Student: What is the target, and which design do we start from?
Target, VRR-NUC domain-containing protein from Roseobacteraceae: MAQRPRRKKNNPEADAQRVIVRDLNRLIIPPYVLHHSPNEAGKASKVAQSILKGMGLHPGFSDLVVFGPERRAAFLEVKAGKNQATPEQIAFGRDVWSFGWVWGVVRNTEDAVALLQRADIPLRIKGGL
Starting binder, a 94-residue minibinder: MKKAYKLFKELGEEKLKIIEENKLSEEQFEALNNAHSLTGLAVFILSLGNPKGSLKIMKEVAKQFEKKKKIFGDVFKKFEKIAKKIIKELEKYL

Folding the sequences together gives this model.
């Protein structure tokens, strides 16, 4: 396989994720919630992973997930520049789709908004003209 | 379960109000978002028909408030109160 694009020393993927998280936390309408799953979530993250694995969703959990009632979830795979989803991430996305959920690569807030709209997740966009 | 979902909505509305009405430090903003992030898991798991799992997660949220009392302060008291109401409501379904 050809070399993947190198990430810059300044971690542009982390920078993209920070902006997306900041913006989505202001746009998502309760009771929907943006979940960003760092290891710091601890025991609660392990409980969630155990429940999802019990449903057949294997490891590869996306960087960001919007969860809501009525079994709704949208999985956002954050990438910077020309970085592409790995084969493992694509396999995870296919499993997500098989459960009736949405998965996609997002590089900025506009991408994230588009993905959430495809998932019919309500957003506070019109109020910000 | 209808009342529980209403409380989850109120919790998210309180988070938005806190963010809009206060100049949170970076540490406060991260702590609030992390605590609310866990409630997203709780509401989703409840919608899968698992109130016990939802309750376990909400109890972890309460532990975060105890661990980070100095960071949360008075600004977050109503958020914590709503989270505790969710815990009480979920216990009714066990």
């Amino acid at each position: 396989m050809a070399q993947r694009p190198r990430r810059k020393k300044n971690n542009p993927e982390a920078d993209a994720q920070r902006v997306i998280v900041r913006d989505l936390n202001r746009l998502i309408i309760p009771p929907y919630v943006l979940h960003h799953s760092p290891n710091e979530a601890g025991k609660a993250s392990k409980v969630a992973q155990s429940i999802l694995k019990g449903m057949g969703l294997h490891p590869g959990f996306s960087d960001l997930v919007v969860f809501g009632p009525e079994r709704r979830a949208a999985f956002l795979e954050v990438k910077a520049g020309k970085n592409q989803a790995t084969p493992e991430q694509i396999a995870f996305g296919r499993d997500v789709w098989s459960f009736g959920w949405v998965w996609g690569v997002v590089r900025n807030t506009e991408d994230a908004v588009a993905l959430l709209q495809r998932a019919d997740i309500p957003l506070r966009i019109k109020g910000g003209l | 379960m209808k009342k529980a979902y209403k409380l989850f909505k109120e919790l998210g509305e309180e988070k938005l109000k806190i963010i809009e009405e206060n100049k949170l430090s970076e540490e406060q903003f991260e702590a609030l978002n992390n605590a609310h992030s866990l409630t997203g898991l709780a509401v989703f798991i409840l919608s899968l028909g698992n109130p016990k799992g939802s309750l376990k997660i909400m109890k972890e949220v309460a532990k975060q408030f105890e661990k980070k009392k100095k960071i949360f302060g008075d600004v977050f008291k109503k958020f914590e109160k709503i989270a505790k109401k969710i815990i009480k409501e979920l216990e009714k379904y066990l």

Tutor: The target may be one domain of a longer protein; VRR-NUC domains are associated with nucleases. The contacts and binding effects I describe all come from a model that predicts structures, and no laboratory test stands behind them.

Student: What does the site look like?

Tutor: It is mostly nonpolar. The target offers a proline-rich loop (Pro30, Pro31), strand residues Val33 to His35 and Phe67 to Pro69, a helix running from Lys43 to Met55, and Trp101. Polar Asn25 and charged Arg71 and Arg124 add variety. Three binder helices cover this surface. I call the best design so far the parent, and each trial is compared with it.

Student: Trial 1 is G12K, in helix 1. How does it fare?

Tutor: Predicted affinity decreases, so the parent stays. The binder's Gly12 only grazes the target's Pro30, and with Lys12 the model no longer settles on a reliable pose. A likely reason is that a long, charged side chain gains little beside a nonpolar proline.

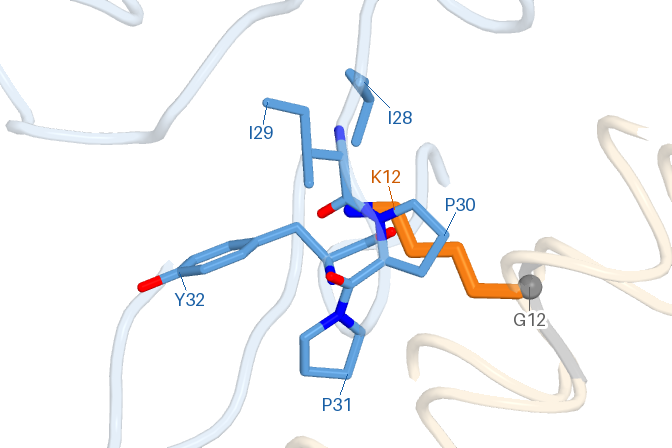
Close-up of G12K near the target's Pro30 and Pro31, on the earlier pose, with the old side chain gray, the new one orange and the target's residues blue. Dashes in these pictures mark polar contacts in a single prediction; the text counts only contacts that most of the models share.

Student: Trial 2 joins four changes, G12A/N33H/N34A/G40A, the last three in helix 2. What happens?

Tutor: The variant is less likely to bind, by the model, and the parent stays. In the parent these residues make only slight contacts: Gly12 with the target's Pro30, Asn33 with Asn25 and His36, Asn34 with His36, and Gly40 with Val33 and Phe67. The variant's pose is too uncertain to show what replaces them, and no single change can be blamed.

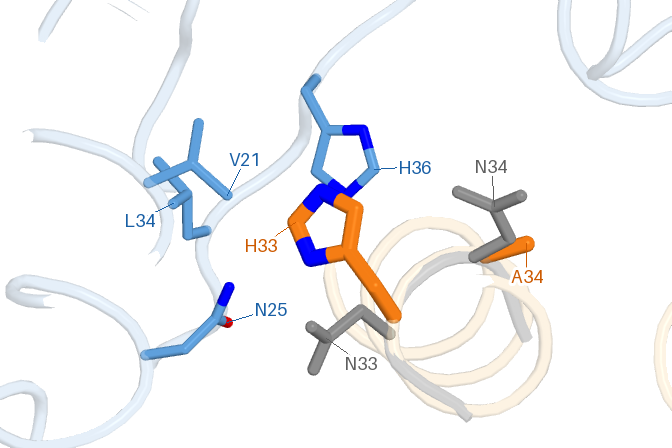
Close-up of N33H and N34A near the target's Asn25 and His36, on the earlier pose.

Student: Trial 3 is G40D, alone. Does it help?

Tutor: It is predicted to be harmful, and the parent is unchanged. Gly40 lightly touches the target's Val33 and Phe67, and the Asp40 variant has no dependable pose. Presumably a negative charge suits those two nonpolar neighbors poorly.

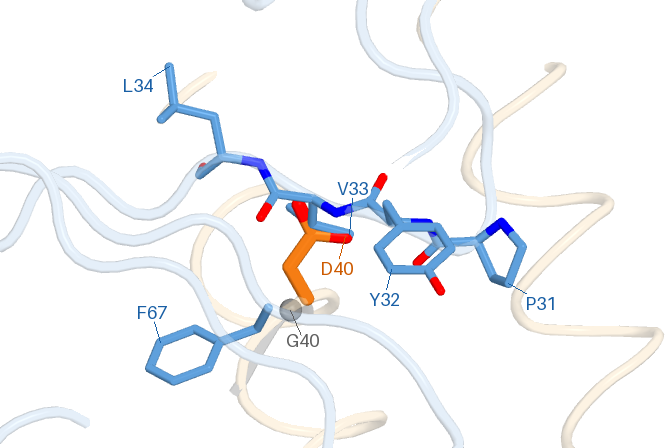
Close-up of G40D near the target's Val33 and Phe67, on the earlier pose.

Student: Trial 4 is Y5W, near the start of helix 1. And this one?

Tutor: The modelled interaction gets stronger, so Y5W is carried forward into a new parent. Tyr5 packs against the target's Pro69 alone, while Trp5 covers Pro31, Gly68 and Pro69. The larger aromatic surface probably suits this proline-rich patch. Elsewhere, the binder's Phe44 loses its contact with the target's Arg72.

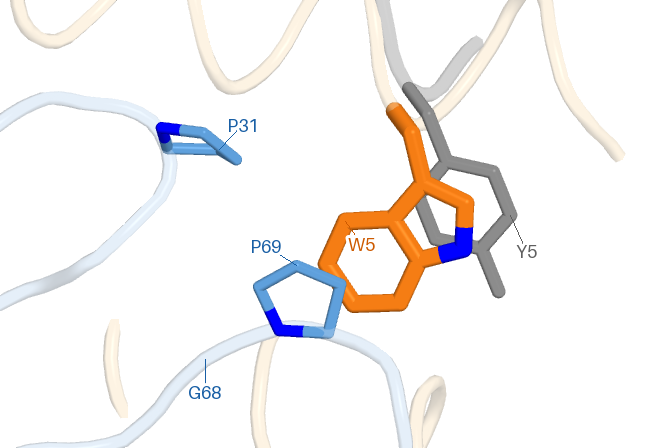
Close-up of Y5W with the target's Pro31, Gly68 and Pro69.

Student: Trial 5 is E13Q, in helix 1. It only swaps an acid for its amide, so what changes?

Tutor: Predicted affinity decreases by a large margin, and the parent stays. Glu13 packs on the target's Pro30; with Gln13 the predicted pose loses its certainty. The two side chains are nearly the same size, so the lost negative charge seems to matter, though the contact with Pro30 doesn't show why.

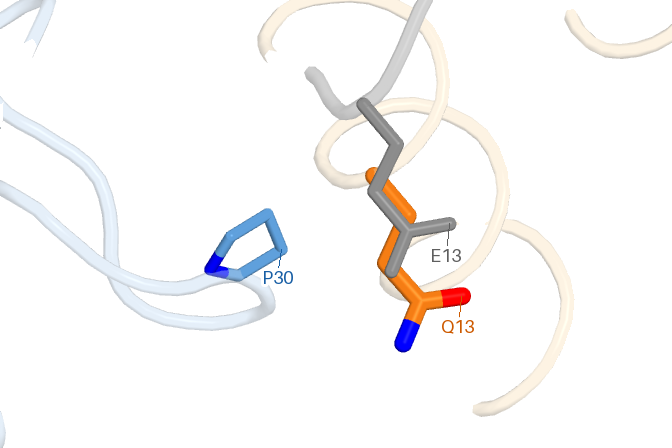
Close-up of E13Q near the target's Pro30.

Student: Trial 6 is K15N, also in helix 1. What does the model say?

Tutor: The change is predicted to destabilize the complex strongly, so it is dropped. Lys15 makes a hydrogen bond to the target's Asn25. Asn15 is shorter and uncharged, and may not reach that partner; the variant's pose is too unsure to check.

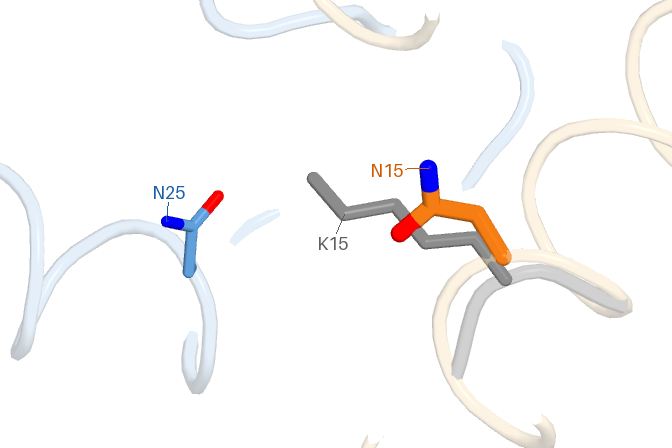
Close-up of K15N near the target's Asn25, on the earlier pose.

Student: Trial 7 is F44Y, in helix 2. It adds a single hydroxyl. Is that tolerated?

Tutor: No, it is predicted to be very harmful, and the parent stays. Phe44 packs among the target's Leu52, Phe67 and Trp101, a largely nonpolar pocket. The likely trouble is the polar hydroxyl placed there, although the model gives no trustworthy pose for Tyr44.

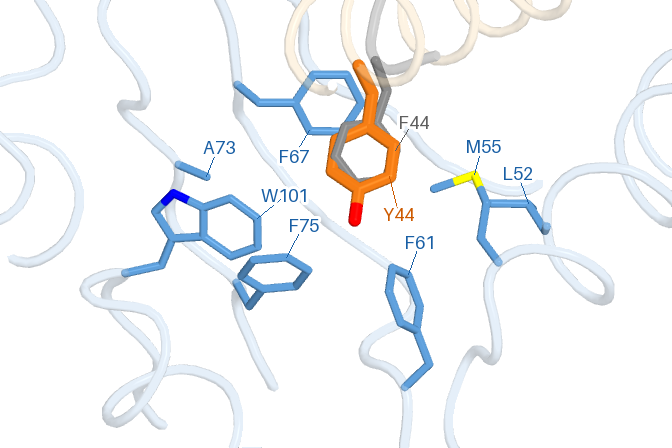
Close-up of F44Y with the target's Leu52, Phe67 and Trp101.

Student: Trial 8 is F8M, back in helix 1. What is the effect?

Tutor: Predicted affinity increases by a large margin, and F8M joins Y5W in the new parent. Phe8 grazes the target's Pro31; Met8 makes light contact with Pro30, Pro31 and Val33. The binder's Ile57 also gains the target's Ile51, while Ser37 loses its backbone hydrogen bond to His35 and its contacts with His36. Such modest shifts don't explain so large a gain.

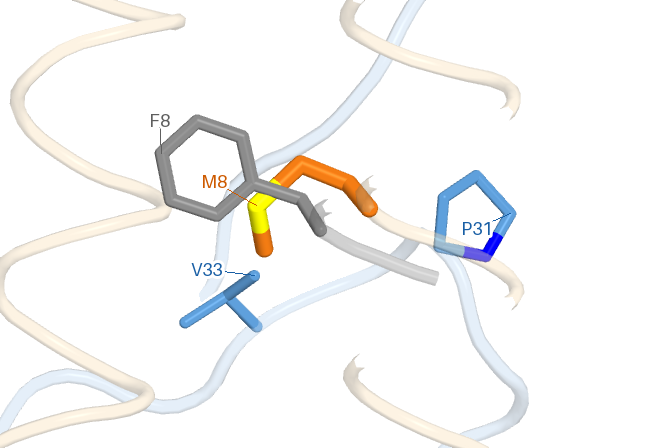
Close-up of F8M with the target's Pro31 and Val33.

Student: Trial 9 is N33A/H36W/S37L/L41Y, all in helix 2. How does the set do?

Tutor: The modelled interaction gets weaker, and the parent stays, even though several contacts grow. Trp36 adds the target's Pro31 to Val33, and Tyr41 adds a hydrogen bond to His35. Leu37 gives up Ser37's hydrogen bond to His35 and packs on His35 and Phe67 instead. Ala33 has no lasting contact. Elsewhere, the binder's Glu13 loses the target's Pro30 and Phe44 loses Ala73. Those losses may outweigh the gains, but the four changes can't be separated.

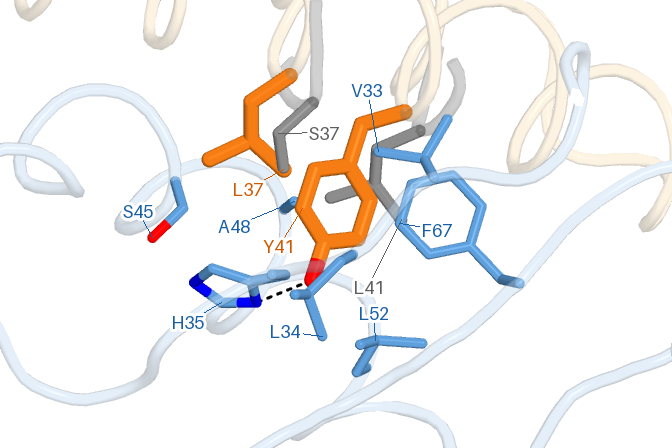
Close-up of L41Y and S37L with the target's His35, Ala48 and Phe67.

Student: Trial 10 is L38F, in helix 2. Is bigger better here?

Tutor: Predicted affinity is essentially unchanged, so L38F is not carried forward. Leu38 packs on the target's Ala44, and Phe38 spreads over His35, Ala41, Ala44, Ser45 and Ala48. The binder's Leu41 meanwhile trades the target's Ala48 for His35. Both side chains at 38 are nonpolar, which probably makes the swap harmless.

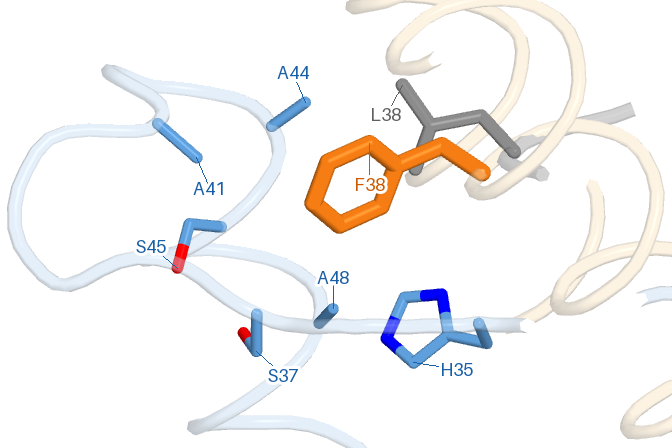
Close-up of L38F with the target's His35, Ala44 and Ala48.

Student: Trial 11 is H36N, in helix 2. What follows?

Tutor: The variant is much less likely to bind, by the model, and the parent stays. His36 packs on the target's Val33, while the smaller Asn36 only brushes it, probably because it offers less surface. The binder's Phe44 also loses the target's Ala73, and Leu48 loses Trp101. New contacts with the target's Arg22, Arg26 and Arg124, made by the binder's Leu16 and Phe29, don't make up for this.

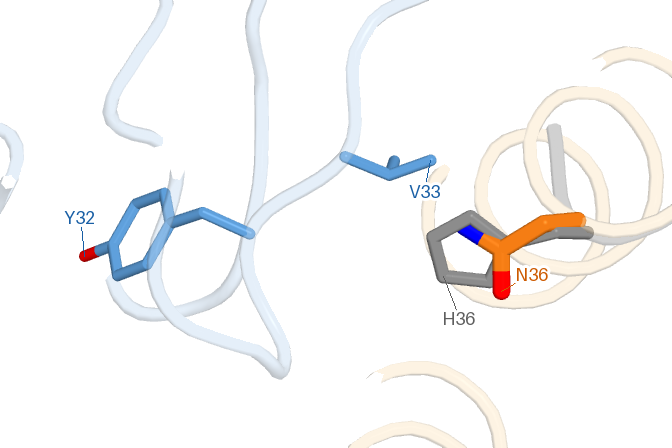
Close-up of H36N with the target's Tyr32 and Val33.

Student: Trial 12 is K9F/L16F in helix 1 with F44L/L48H in helix 2. What is the result?

Tutor: Together they are predicted to destabilize the complex strongly, and the parent is kept. In the parent, Lys9 packs on the target's Pro30 and Pro31, Leu16 on Pro30, Phe44 on Phe67, Arg71, Ala73 and Trp101, and Leu48 on Met55, Arg71 and Trp101. No firm pose shows what becomes of these. Polar His48 may fit poorly beside Met55 and Trp101, but the set can't be untangled.

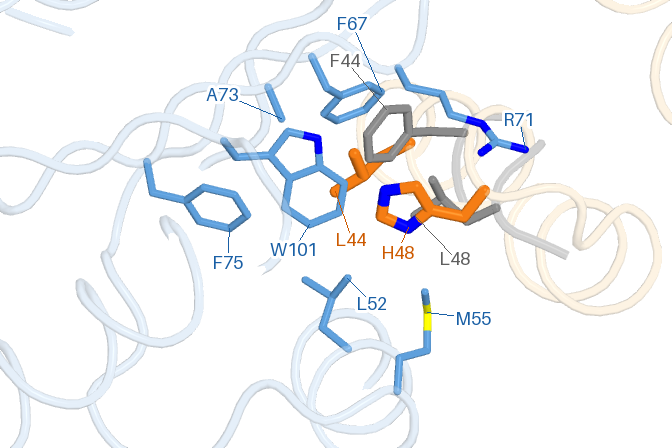
Close-up of F44L and L48H near the target's Met55, Phe67 and Trp101, on the earlier pose.

Student: Trial 13 is E13K/E30D/L38Y/I57F, spread over all three helices. How does it come out?

Tutor: Predicted affinity decreases, and the parent stays. Lys13 still packs on the target's Pro30 and Tyr38 on Ala44. Asp30 swaps Glu30's contact with Pro38 for a salt bridge with Arg18, and Phe57 packs on Val47 where Ile57 had Ile51. But the whole binder shifts: Trp5 loses the target's Pro31 and Gly68, and Phe44 loses Ala73. That shift may be the cost, with no one change to blame.

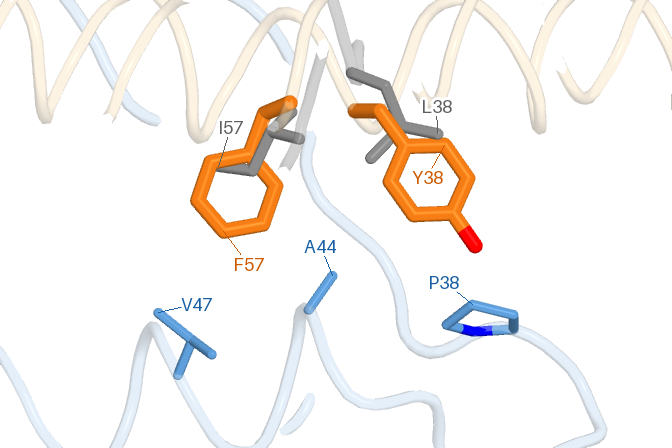
Close-up of I57F and L38Y with the target's Pro38, Ala44 and Val47, the old binder laid onto the new pose.

Student: Trial 14 is L16V/E30L/N34F/F44I, in helices 1 and 2. And here?

Tutor: It is predicted to be very harmful, so the parent remains. Leu16 packs on the target's Pro30 and Glu30 on Pro38, which Asn34 also grazes. Phe44 sits against Phe67, Arg71, Ala73 and Trp101. Ile44 lacks the aromatic ring, a possible cause, but three other changes came with it and the pose is unreliable.

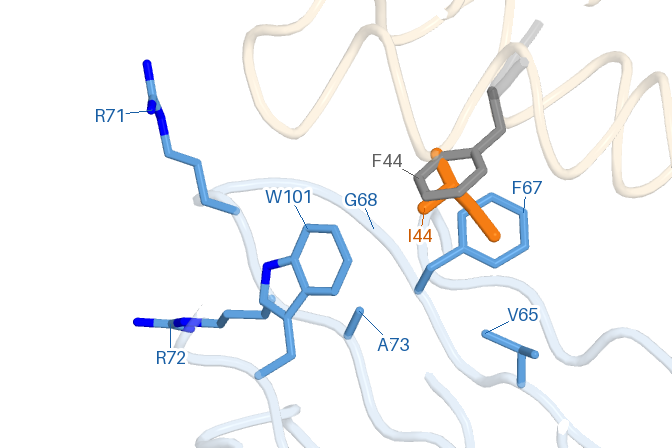
Close-up of F44I with the target's Phe67, Ala73 and Trp101.

Student: Trial 15 is N33R, alone in helix 2. What does it do?

Tutor: Predicted affinity falls sharply, and the parent stays. Asn33 only lightly touches the target's Asn25 and His36. Arg33 is longer and positively charged, but the model finds no secure pose, and the contacts don't explain the size of the drop.

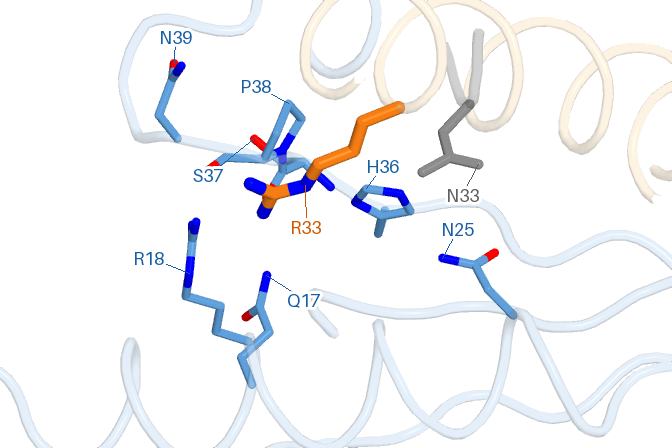
Close-up of N33R near the target's Asn25 and His36, on the earlier pose.

Student: Trial 16 is G53S, in helix 3. Does it matter?

Tutor: Hardly: it is predicted to be harmless, neither gaining nor losing, and the parent is kept. Gly53 grazes the target's Ile51, and Ser53 packs against it more fully. Serine is still small, which may be why it is tolerated.

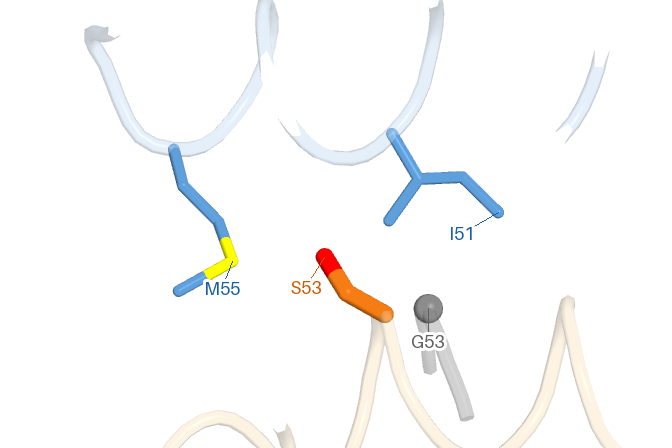
Close-up of G53S with the target's Ile51 and Met55.

Student: Trial 17 is W5Y/G12Q/H36F/V75I, where residue 75 lies in a loop. What happens?

Tutor: The modelled interaction gets much weaker, and the parent stays. W5Y undoes the change from trial 4, putting at risk Trp5's contacts with the target's Pro31, Gly68 and Pro69. Gly12 grazes Pro30, His36 packs on Val33, and Val75 has no steady contact. Losing the larger aromatic surface at 5 may contribute, but the trial can't isolate it.

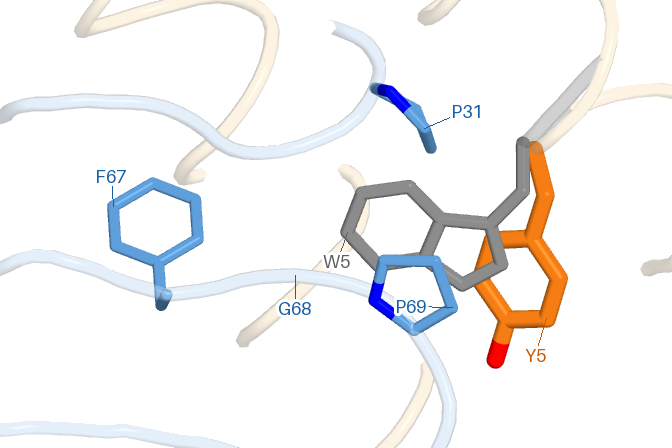
Close-up of W5Y near the target's Pro31, Gly68 and Pro69, on the earlier pose.

Student: Trial 18 is L7I/F29L/N33R/S54G, so N33R returns with company. Does that alter anything?

Tutor: Yes, this set is more likely to bind, by the model, and all four changes enter the new parent. Arg33 now packs on the target's Asn25, while Leu29 gives up Phe29's light touch there. Residues 7 and 54 have no steady contact before or after. The binder's Ile57 gains the target's Ala48 and Glu60 gains Val47, but Trp5 loses Pro31 and Leu38 loses Ala44. N33R alone did badly, so its companions seem to matter; the contacts don't show how.

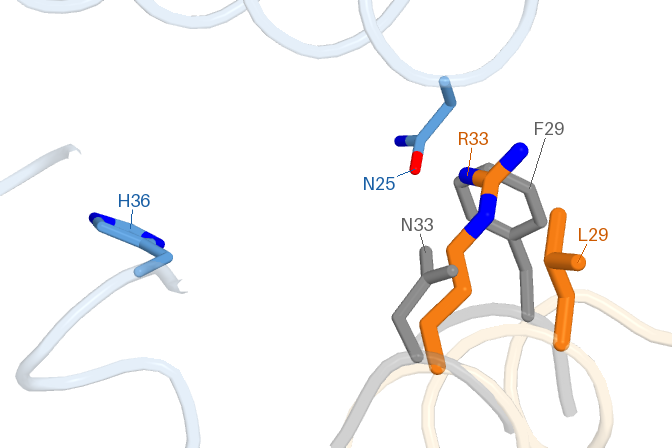
Close-up of N33R and F29L with the target's Asn25 and His36.

Student: Trial 19 is A4L/R33D/G40K/G53L. How does it fare?

Tutor: It is predicted to destabilize the complex strongly, and the parent stays. Arg33 packs on the target's Asn25, Gly40 grazes Val33 and Phe67, Gly53 grazes Ile51, and Ala4 has no steady contact. R33D reverses a charge and G40K puts one beside nonpolar residues; either could hurt, but the pose is too doubtful to tell.

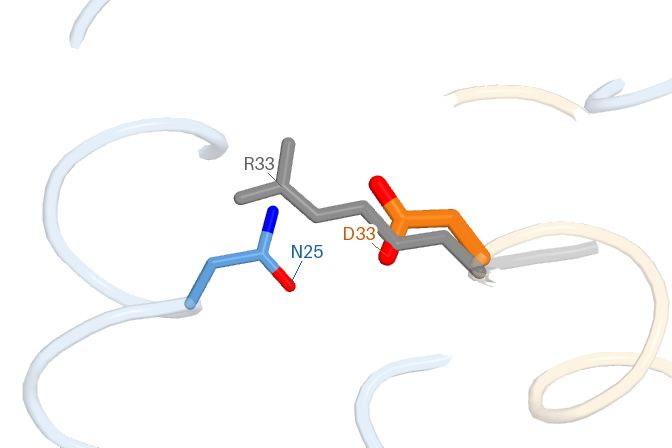
Close-up of R33D near the target's Asn25, on the earlier pose.

Student: That was the last trial. Which design is best overall?

Tutor: The parent from trial 18, which carries Y5W/L7I/F8M/F29L/N33R/S54G. Its predicted affinity is far above the starting design's, and its modelled interface is confident.
Final binder: MKKAWKIMKELGEEKLKIIEENKLSEEQLEALRNAHSLTGLAVFILSLGNPKGGLKIMKEVAKQFEKKKKIFGDVFKKFEKIAKKIIKELEKYL

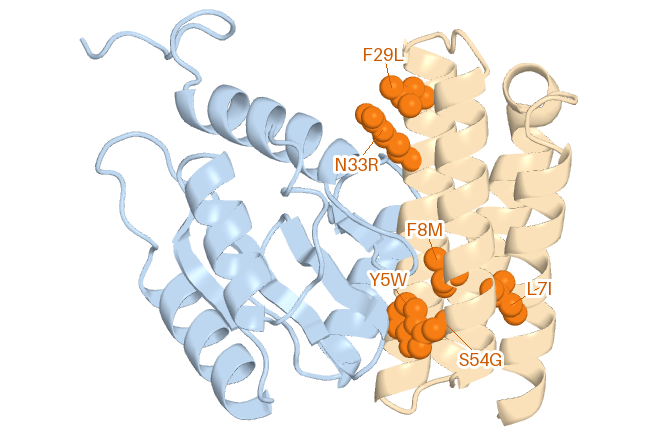
The whole final complex, with the target pale blue, the binder pale orange, and the side chains that differ from the start as orange spheres.

Student: So what does this target want from a binder?

Tutor: The predictions favor a broad aromatic at 5, where Trp meets the target's Gly68 and Pro69, and Met at 8 by the proline loop. They favor Phe at 44 against Phe67, Ala73 and Trp101: a hydroxyl alone does great harm there, and the sets with Leu or Ile also fail. Nonpolar Ile45, Leu48 and Ile57 cover the target's Ile51 and Met55.

Student: And the polar positions?

Tutor: Keep Glu13 and Lys15, since the single swaps to Gln and Asn are both predicted to be very costly. His36 is favored over Asn against Val33, and the sets with Trp or Phe there did no better. Arg33 pays off only in the company of trial 18's other changes.

Student: What should I avoid?

Tutor: Avoid charge at 12 and 40, where glycine lies close to nonpolar residues; even the set with alanine at both did worse. There is some freedom at 38, where Leu and Phe score alike, and at 53, where Ser matches Gly. Where changes came together, treat the lesson as a lead to test one change at a time.